# Mutating a nanobody against a DUF4440 domain-containing protein

Target, a DUF4440 domain-containing protein from Pseudomonadota: MNARFVNSWTTGWRRVDLATVLDLIADDAIFMVAGRPPFDKAAFAAASRDANAGGGPAPTIDGRYRIDELRVLGDWAYMRNFLEIEATPPGGETIRRSGHTLTIFRKADGRWRLVRDANLVTLAH

Starting nanobody (VHH): DVQLQASGGGSVQAGGSLRLSCVASQNISIFGTLGWYRQVPGSQRERVALIYYDITYYAGSVEGRFTISRDNAKNSIYLQMNNLKPEDSAVYYCRAVYRDSYWGQGTQVTVSS

The predicted pose of the binder on its target:
């Protein structure tokens, strides 16, 4: 798994268009986010497409990540990160969130794609 | 099949406040995007505010005056509208997105000068 793939996924899709992000996701991908039922790629794409439409003003988002673990096991890999995110809505108070993520990737047809993503990011103190 | 019921509209004078509510027929925690839109007769429906996986977005015209929120326990989405202006007069619609987009029927907001 090359550094360009890891970097594209970890830098946040705000700096990469939605089509590029979706190409990094397997068709059978499952996302898990605290407080939500698991959801699939189609649901992720629909919600993300709506959020990216319209080019209106967006919250200020500042994010940092630390890769704590990356292991490649044949055609499978997993990555464990720690994320710190600050989002400031226009005219609103800054909301801070942090937590760990675990992402599983699969290589198929010479390409690595996200298959499972567990996101434990919650409100920071 | 998801049903959304918007309410809380009404008439107020400029500078006033209103709180819109939208109740969903099922658990709103499944939706990746929840939002409020508005439409004035003769114009296209425009985005007012949305929540995308706990990140909020607002139209520039409502910045600092409106606040979108959710209450999962009540299956409800809210729009707190403060310092209302005549140009805020419109029919307001709530929206929820999973794989498909679902819309409420709308609630009228009228702000008089």

The site centred on the target's helical stretch from A42 to A51, flanked by R36, F39, D40 and a proline-rich loop around P59. All three nanobody CDRs and some framework residues reached it. Numbering is sequential along each chain, with no antibody scheme applied.

All structures and binding effects here were computed, and none was measured. Each round mutated the incumbent, the best nanobody so far, and was compared with it.

## Round 1: Y to F at position 52, Y to L at position 98

In CDR2, Y52 lay against the target's A47, S48 and A51 and hydrogen-bonded to S48. In CDR3, Y98 rested on the target's F39 and A43. The double mutant ranked far lower and was dropped. It could not be placed reliably on the target. F lacks the hydroxyl available for bonding to S48, but neither mutation could be blamed individually.

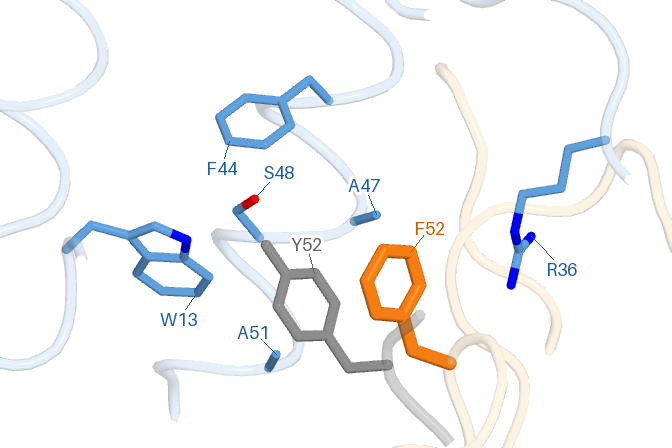
Y to F at position 52, overlaid on the earlier pose near target A47, S48 and A51, with the old side chain gray, the new one orange and target residues blue. These views use one predicted model apiece and draw its polar contacts as dashes; the text counts only contacts that most of the models share.

## Round 2: R to Q at position 99

R99 in CDR3 formed a salt bridge with the target's D40 and leaned on A42 and A43. Predicted affinity was much lower with Q, so R stayed. No trustworthy pose emerged. Glutamine is shorter and uncharged, which suggested that the pairing with D40 mattered.

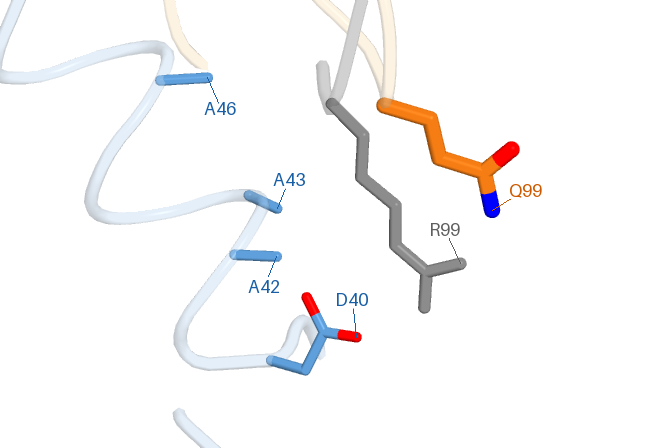
R to Q at position 99, overlaid on the earlier pose near target D40, A42 and A43.

## Round 3: G to S at position 32

G32 in CDR1 only grazed the target's R36 and A47. Serine was predicted to be severely damaging and was discarded. The binding mode became uncertain, leaving no contacts to explain the loss. A small polar group may have been poorly suited to the nearby alanines.

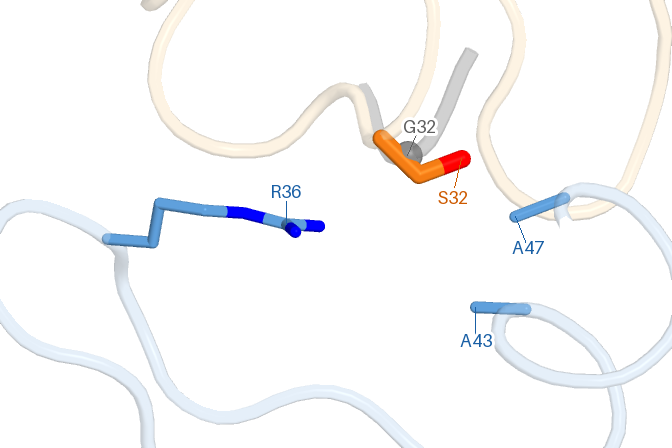
G to S at position 32, with target R36, A43 and A47.

## Round 4: Y to T at position 53

Y53 in CDR2 nestled against the target's R36, F39 and A47. Threonine was expected to reduce affinity sharply and was rejected. The complex was not modelled with confidence. A short, branched side chain probably could not cover the surface the ring had reached.

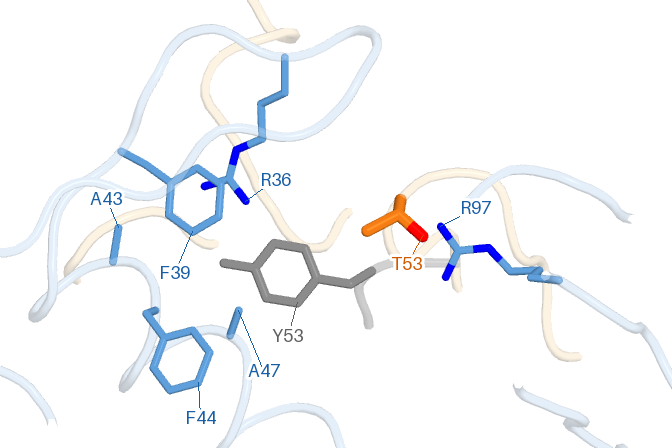
Y to T at position 53, with target R36, F39, F44 and A47.

## Round 5: Y to H at position 57

Y57 in CDR2 spanned the target's A51, A58 and P59. The histidine variant ranked lower, and the incumbent stood. Its pose was unresolved. A smaller, more polar ring plausibly made a poorer partner for alanine and proline.

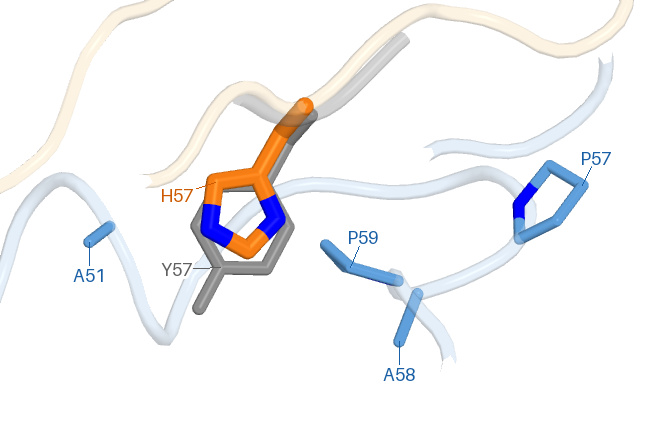
Y to H at position 57, with target A51, A58 and P59.

## Round 6: Y to F at position 53

This mutation removed only the hydroxyl from the ring that met the target's R36, F39 and A47. Predicted affinity was higher, and the variant became the incumbent.

F53 kept those contacts and added the target's F44. Elsewhere, nanobody R47 reached target G54, and nanobody D54 gained a backbone hydrogen bond with target R97. Losing the hydroxyl probably let the ring settle better among the target's phenylalanines.

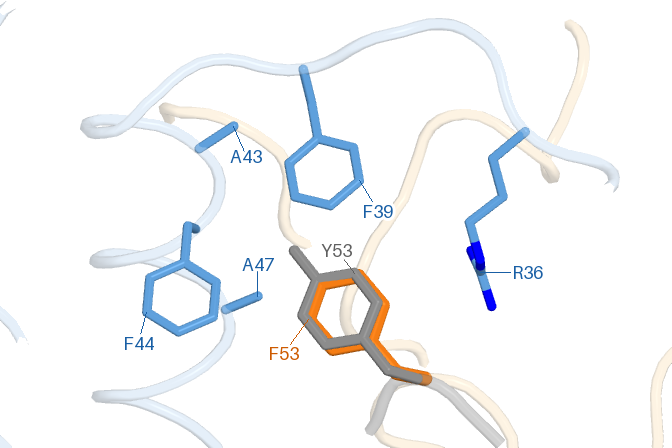
Y to F at position 53, with target R36, F39, F44 and A47.

## Round 7: F to L at position 31

F31 in CDR1 made a backbone hydrogen bond with the target's R36. Leucine was predicted to be neutral and was not carried forward. The bond persisted, as suited an interaction needing no particular side chain. Nanobody T33 traded its hydrogen bond to the backbone of target A47 for one to D50.

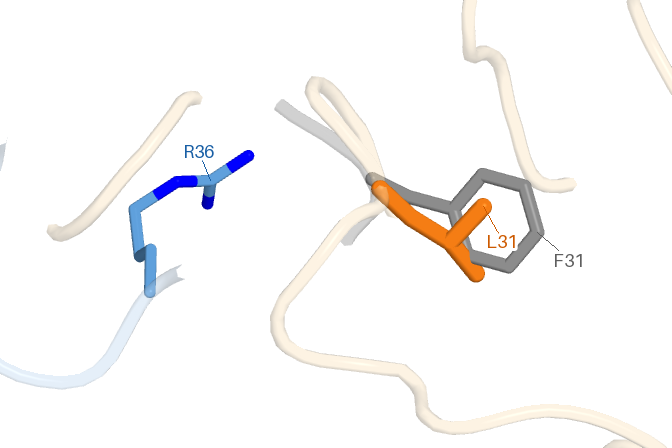
F to L at position 31, with target R36.

## Round 8: Y to T at position 52, Y to W at position 58

Y52 lay along the target's A47, S48 and A51 and hydrogen-bonded to S48, while nanobody Y58 skimmed target P57. Together the mutations were predicted to be tolerated, with no clear gain, and the incumbent remained.

T52 retained only target A51, and W58 met target P90. Other contacts shifted: nanobody L50 gained target D50, for example, while F31 lost its bond to target R36. The larger ring may have offset losses at position 52, but the effects were not separated.

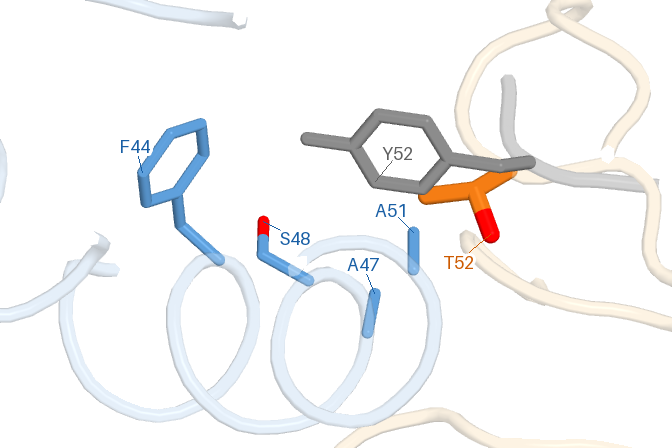
Y to T at position 52, with target A47, S48 and A51.

## Round 9: G to L at position 32

G32, having no side chain, made only glancing contact with the target's R36 and A47. Leucine was predicted to be beneficial and joined F53 in the incumbent.

L32 fitted against the target's F39, A43 and A47. Nanobody D54 gained a salt bridge with target R97, though F53 lost contact with target A47. Leucine seemed to fill a hydrophobic gap that glycine left open and that serine was too small and polar to fill.

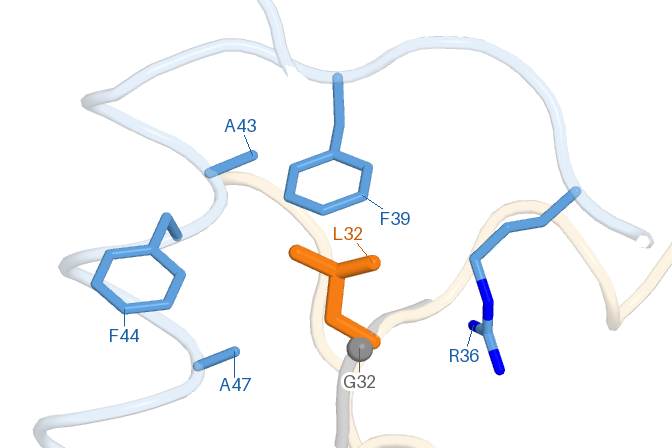
G to L at position 32, with target F39, A43 and A47.

## Round 10: Y to E at position 52, I to V at position 55

Y52 now touched the target's W13 as well as A47, S48 and A51, still bonding to S48. I55 in CDR2 sat against target P59. The pair was predicted to be strongly deleterious and was abandoned. No dependable pose was obtained. Burying a carboxylate against a largely nonpolar surface was a plausible cause, although the shorter valine could have contributed.

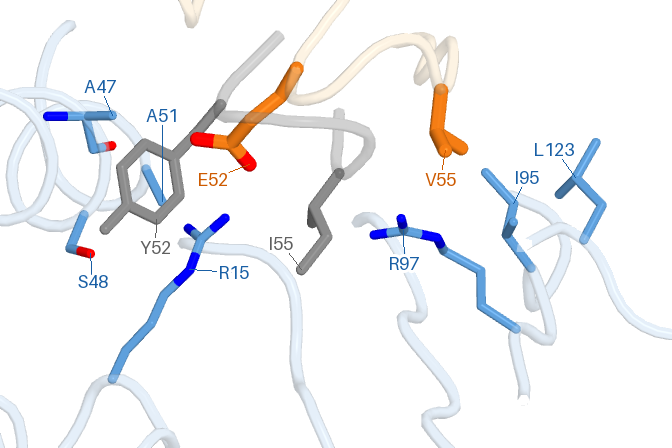
Y to E at position 52 and I to V at position 55, with target A47, S48, A51 and R97.

## Round 11: F to I at position 53

F53 rested against the target's F39 and F44. Isoleucine was expected to reduce affinity, so F was retained. I53 made a backbone hydrogen bond with target R36 but lost both phenylalanine contacts. Hydrophobicity alone apparently could not replace the ring's reach and flat shape.

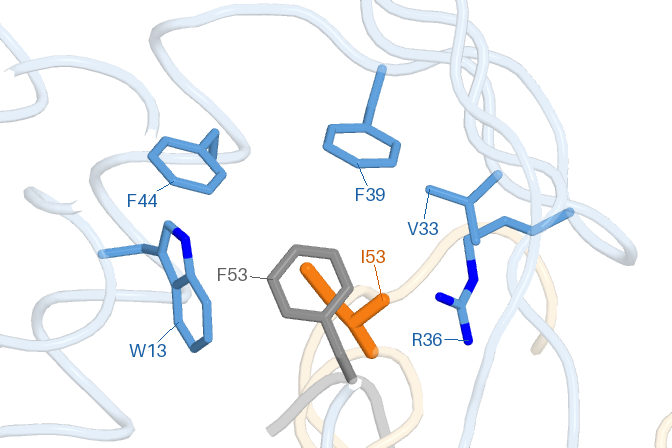
F to I at position 53, with target R36, F39 and F44.

## Round 12: Y to G at position 98

Y98 covered the target's F39 and A43. Predicted affinity was essentially unchanged with glycine, and the incumbent was kept. G98 merely brushed target A43, A46 and A47, while nanobody V97 gained contacts with target A47 and D50. The ring appeared dispensable here, perhaps because nanobody L32 already covered F39 and A43.

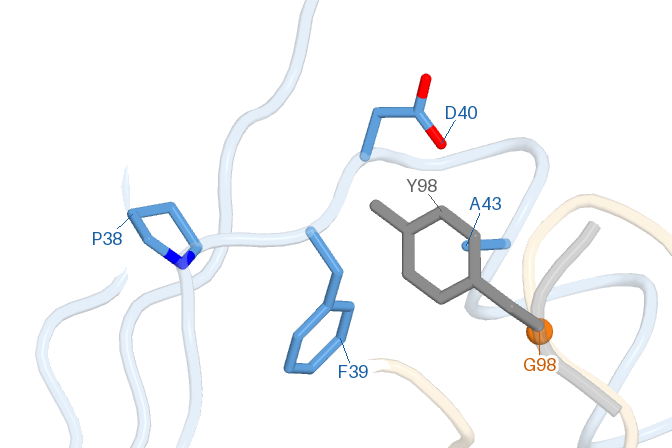
Y to G at position 98, with target F39 and A43.

## Round 13: I to L at position 55, V to T at position 97

I55 contacted the target's P59, and V97 in CDR3 contacted its A46. The combination was expected to enhance affinity, and both mutations entered the incumbent.

L55 lay against target I61 instead of P59. T97 kept target A46 and added contact and a hydrogen bond with D50. Nanobody T33 and L50 also closed on target D50, while I30 drew away from target P37. Threonine offers a hydroxyl to the carboxylate in a valine-like shape, and leucine found a nonpolar partner, so either mutation could have supplied the gain.

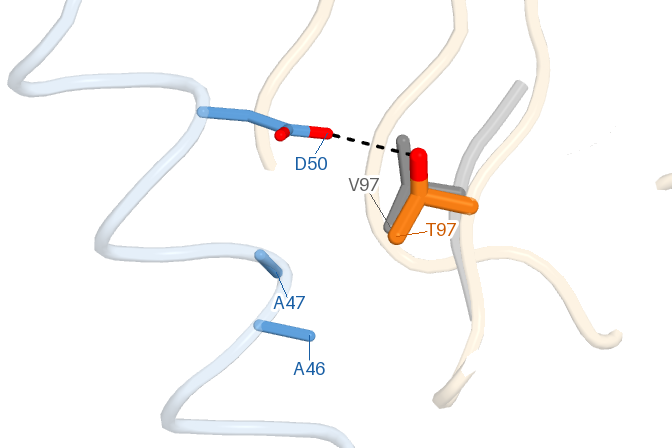
V to T at position 97, with target A46, A47 and D50.

## Round 14: Y to D at position 57

Y57 stretched across the target's A51, A58 and P59. Aspartate was predicted to be damaging and was not adopted. D57 had only marginal contact with target P57. Nanobody R47 also lost its bond to the backbone of target A51, and F53 lost target F44. Taken with histidine, this suggested that the patch preferred a large, mostly nonpolar ring.

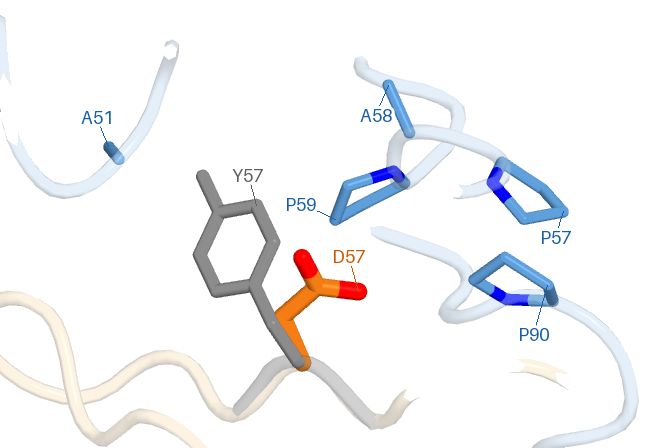
Y to D at position 57, with target A51, P57, A58 and P59.

## Round 15: F to T at position 53

In this incumbent, F53 met the target's R36, F39 and F44. The threonine variant ranked lower and was set aside. T53 scarcely reached R36 and missed both phenylalanines. Nanobody Y52, Y57 and T97 also lost contact with target S48, A58 and D50 respectively, suggesting that the ring helped seat the wider interface.

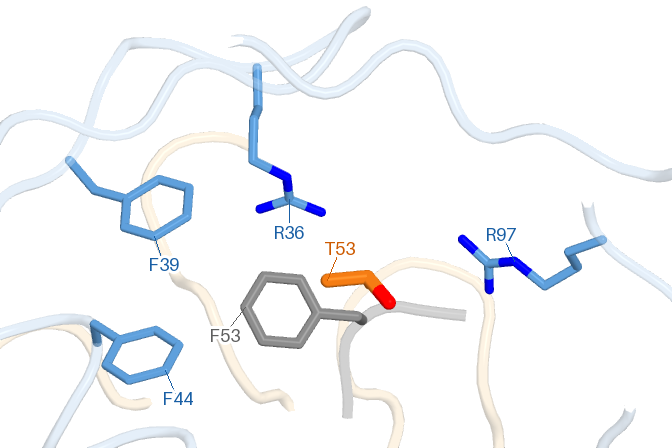
F to T at position 53, with target R36, F39 and F44.

## Round 16: I to V at position 30, F to L at position 53

I30 in CDR1 lay at the fringe of the target's P37, while F53 engaged its R36, F39 and F44. Predicted affinity was lower for the pair, and neither was kept.

V30 remained peripheral. L53 touched target R36 and made a backbone hydrogen bond with it, but lost F39 and F44. That resemblance to isoleucine made position 53 the likelier cause, though leucine was not tested alone.

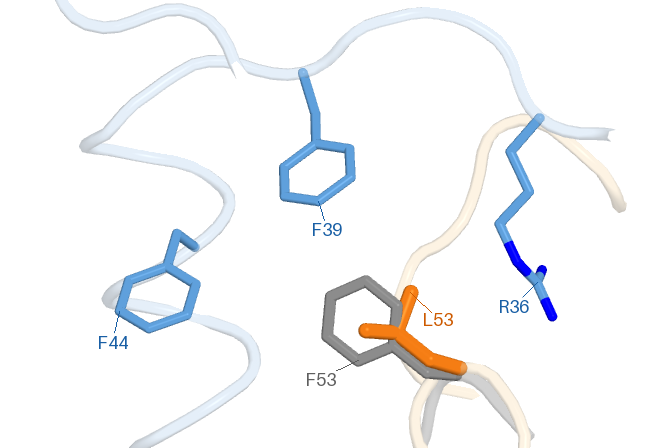
F to L at position 53, with target R36, F39 and F44.

## Round 17: I to R at position 30

I30 had only a slight contact with the target's P37. Arginine was predicted to be neutral, leaving the incumbent in place. R30 stayed just as marginal, and nanobody L32 gained contact with target R36. The position was probably exposed enough to accommodate a charge.

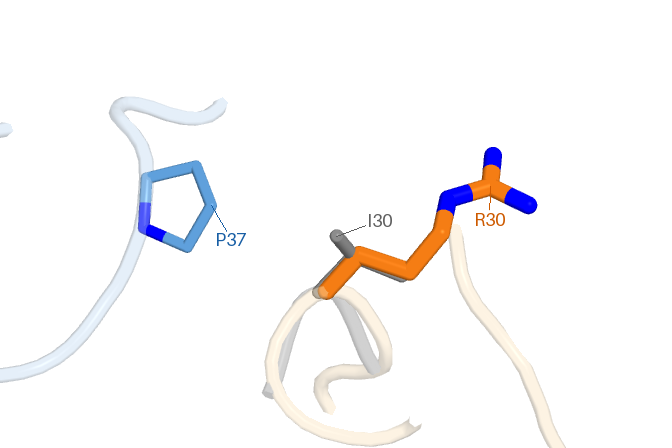
I to R at position 30, with target P37.

## Round 18: Y to V at position 52

Y52 lay over the target's A47, S48 and A51, with its hydrogen bond to S48. Valine was predicted to be deleterious, and tyrosine stayed.

V52 touched target A47, D50 and A51 but no longer S48. Neighbouring contacts were reshuffled, and nanobody R47 lost its bond to the backbone of target A51. Losing the ring and the S48 bond probably contributed, although round 8 showed that both could go without a net penalty when T52 accompanied W58.

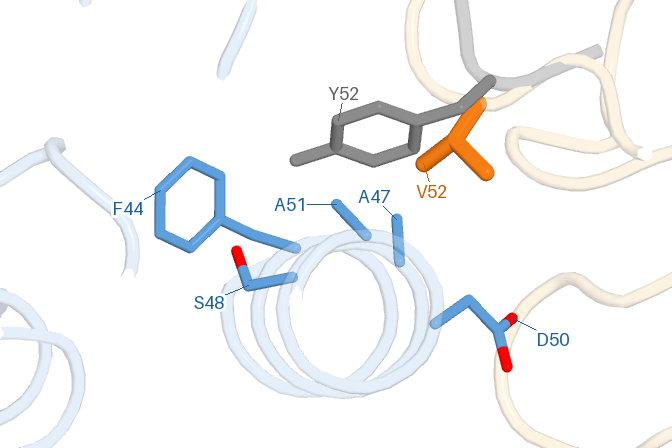
Y to V at position 52, with target A47, S48, D50 and A51.

## The final design

The best design was the incumbent from round 13: DVQLQASGGGSVQAGGSLRLSCVASQNISIFLTLGWYRQVPGSQRERVALIYFDLTYYAGSVEGRFTISRDNAKNSIYLQMNNLKPEDSAVYYCRATYRDSYWGQGTQVTVSS

It carried G to L at position 32, Y to F at position 53, I to L at position 55 and V to T at position 97. It ranked far higher than the start, and its interface was predicted with confidence.

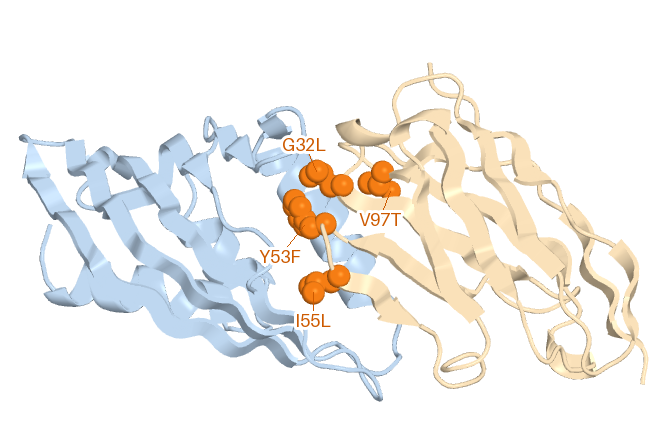
The final complex, with the target pale blue, the nanobody pale orange and side chains differing from the start as orange spheres.

## What this target wants from a binder

The predictions favored hydrophobic coverage of the target's F39, F44 and adjacent alanines, using leucine at nanobody position 32 and phenylalanine at 53. They also favored keeping tyrosine at 52 beside target S48, tyrosine at 57 over target A51, A58 and P59, and arginine at 99 opposite target D40.

Target D50 was the polar hub of the final model, forming a salt bridge with nanobody R95 and hydrogen bonds with T33, T97 and, through its backbone, R47. Nanobody D54 paired with target R97. Of these nanobody residues only position 97 was varied, and T97 was favored only jointly with L55.

Nanobody positions 30, 31 and 98 tolerated the single mutations tried. The predictions argued against serine at 32, nonaromatic residues at 53, histidine or aspartate at 57 and glutamine at 99. At 52 they disfavored valine and, less certainly because other mutations came with them, phenylalanine and glutamate.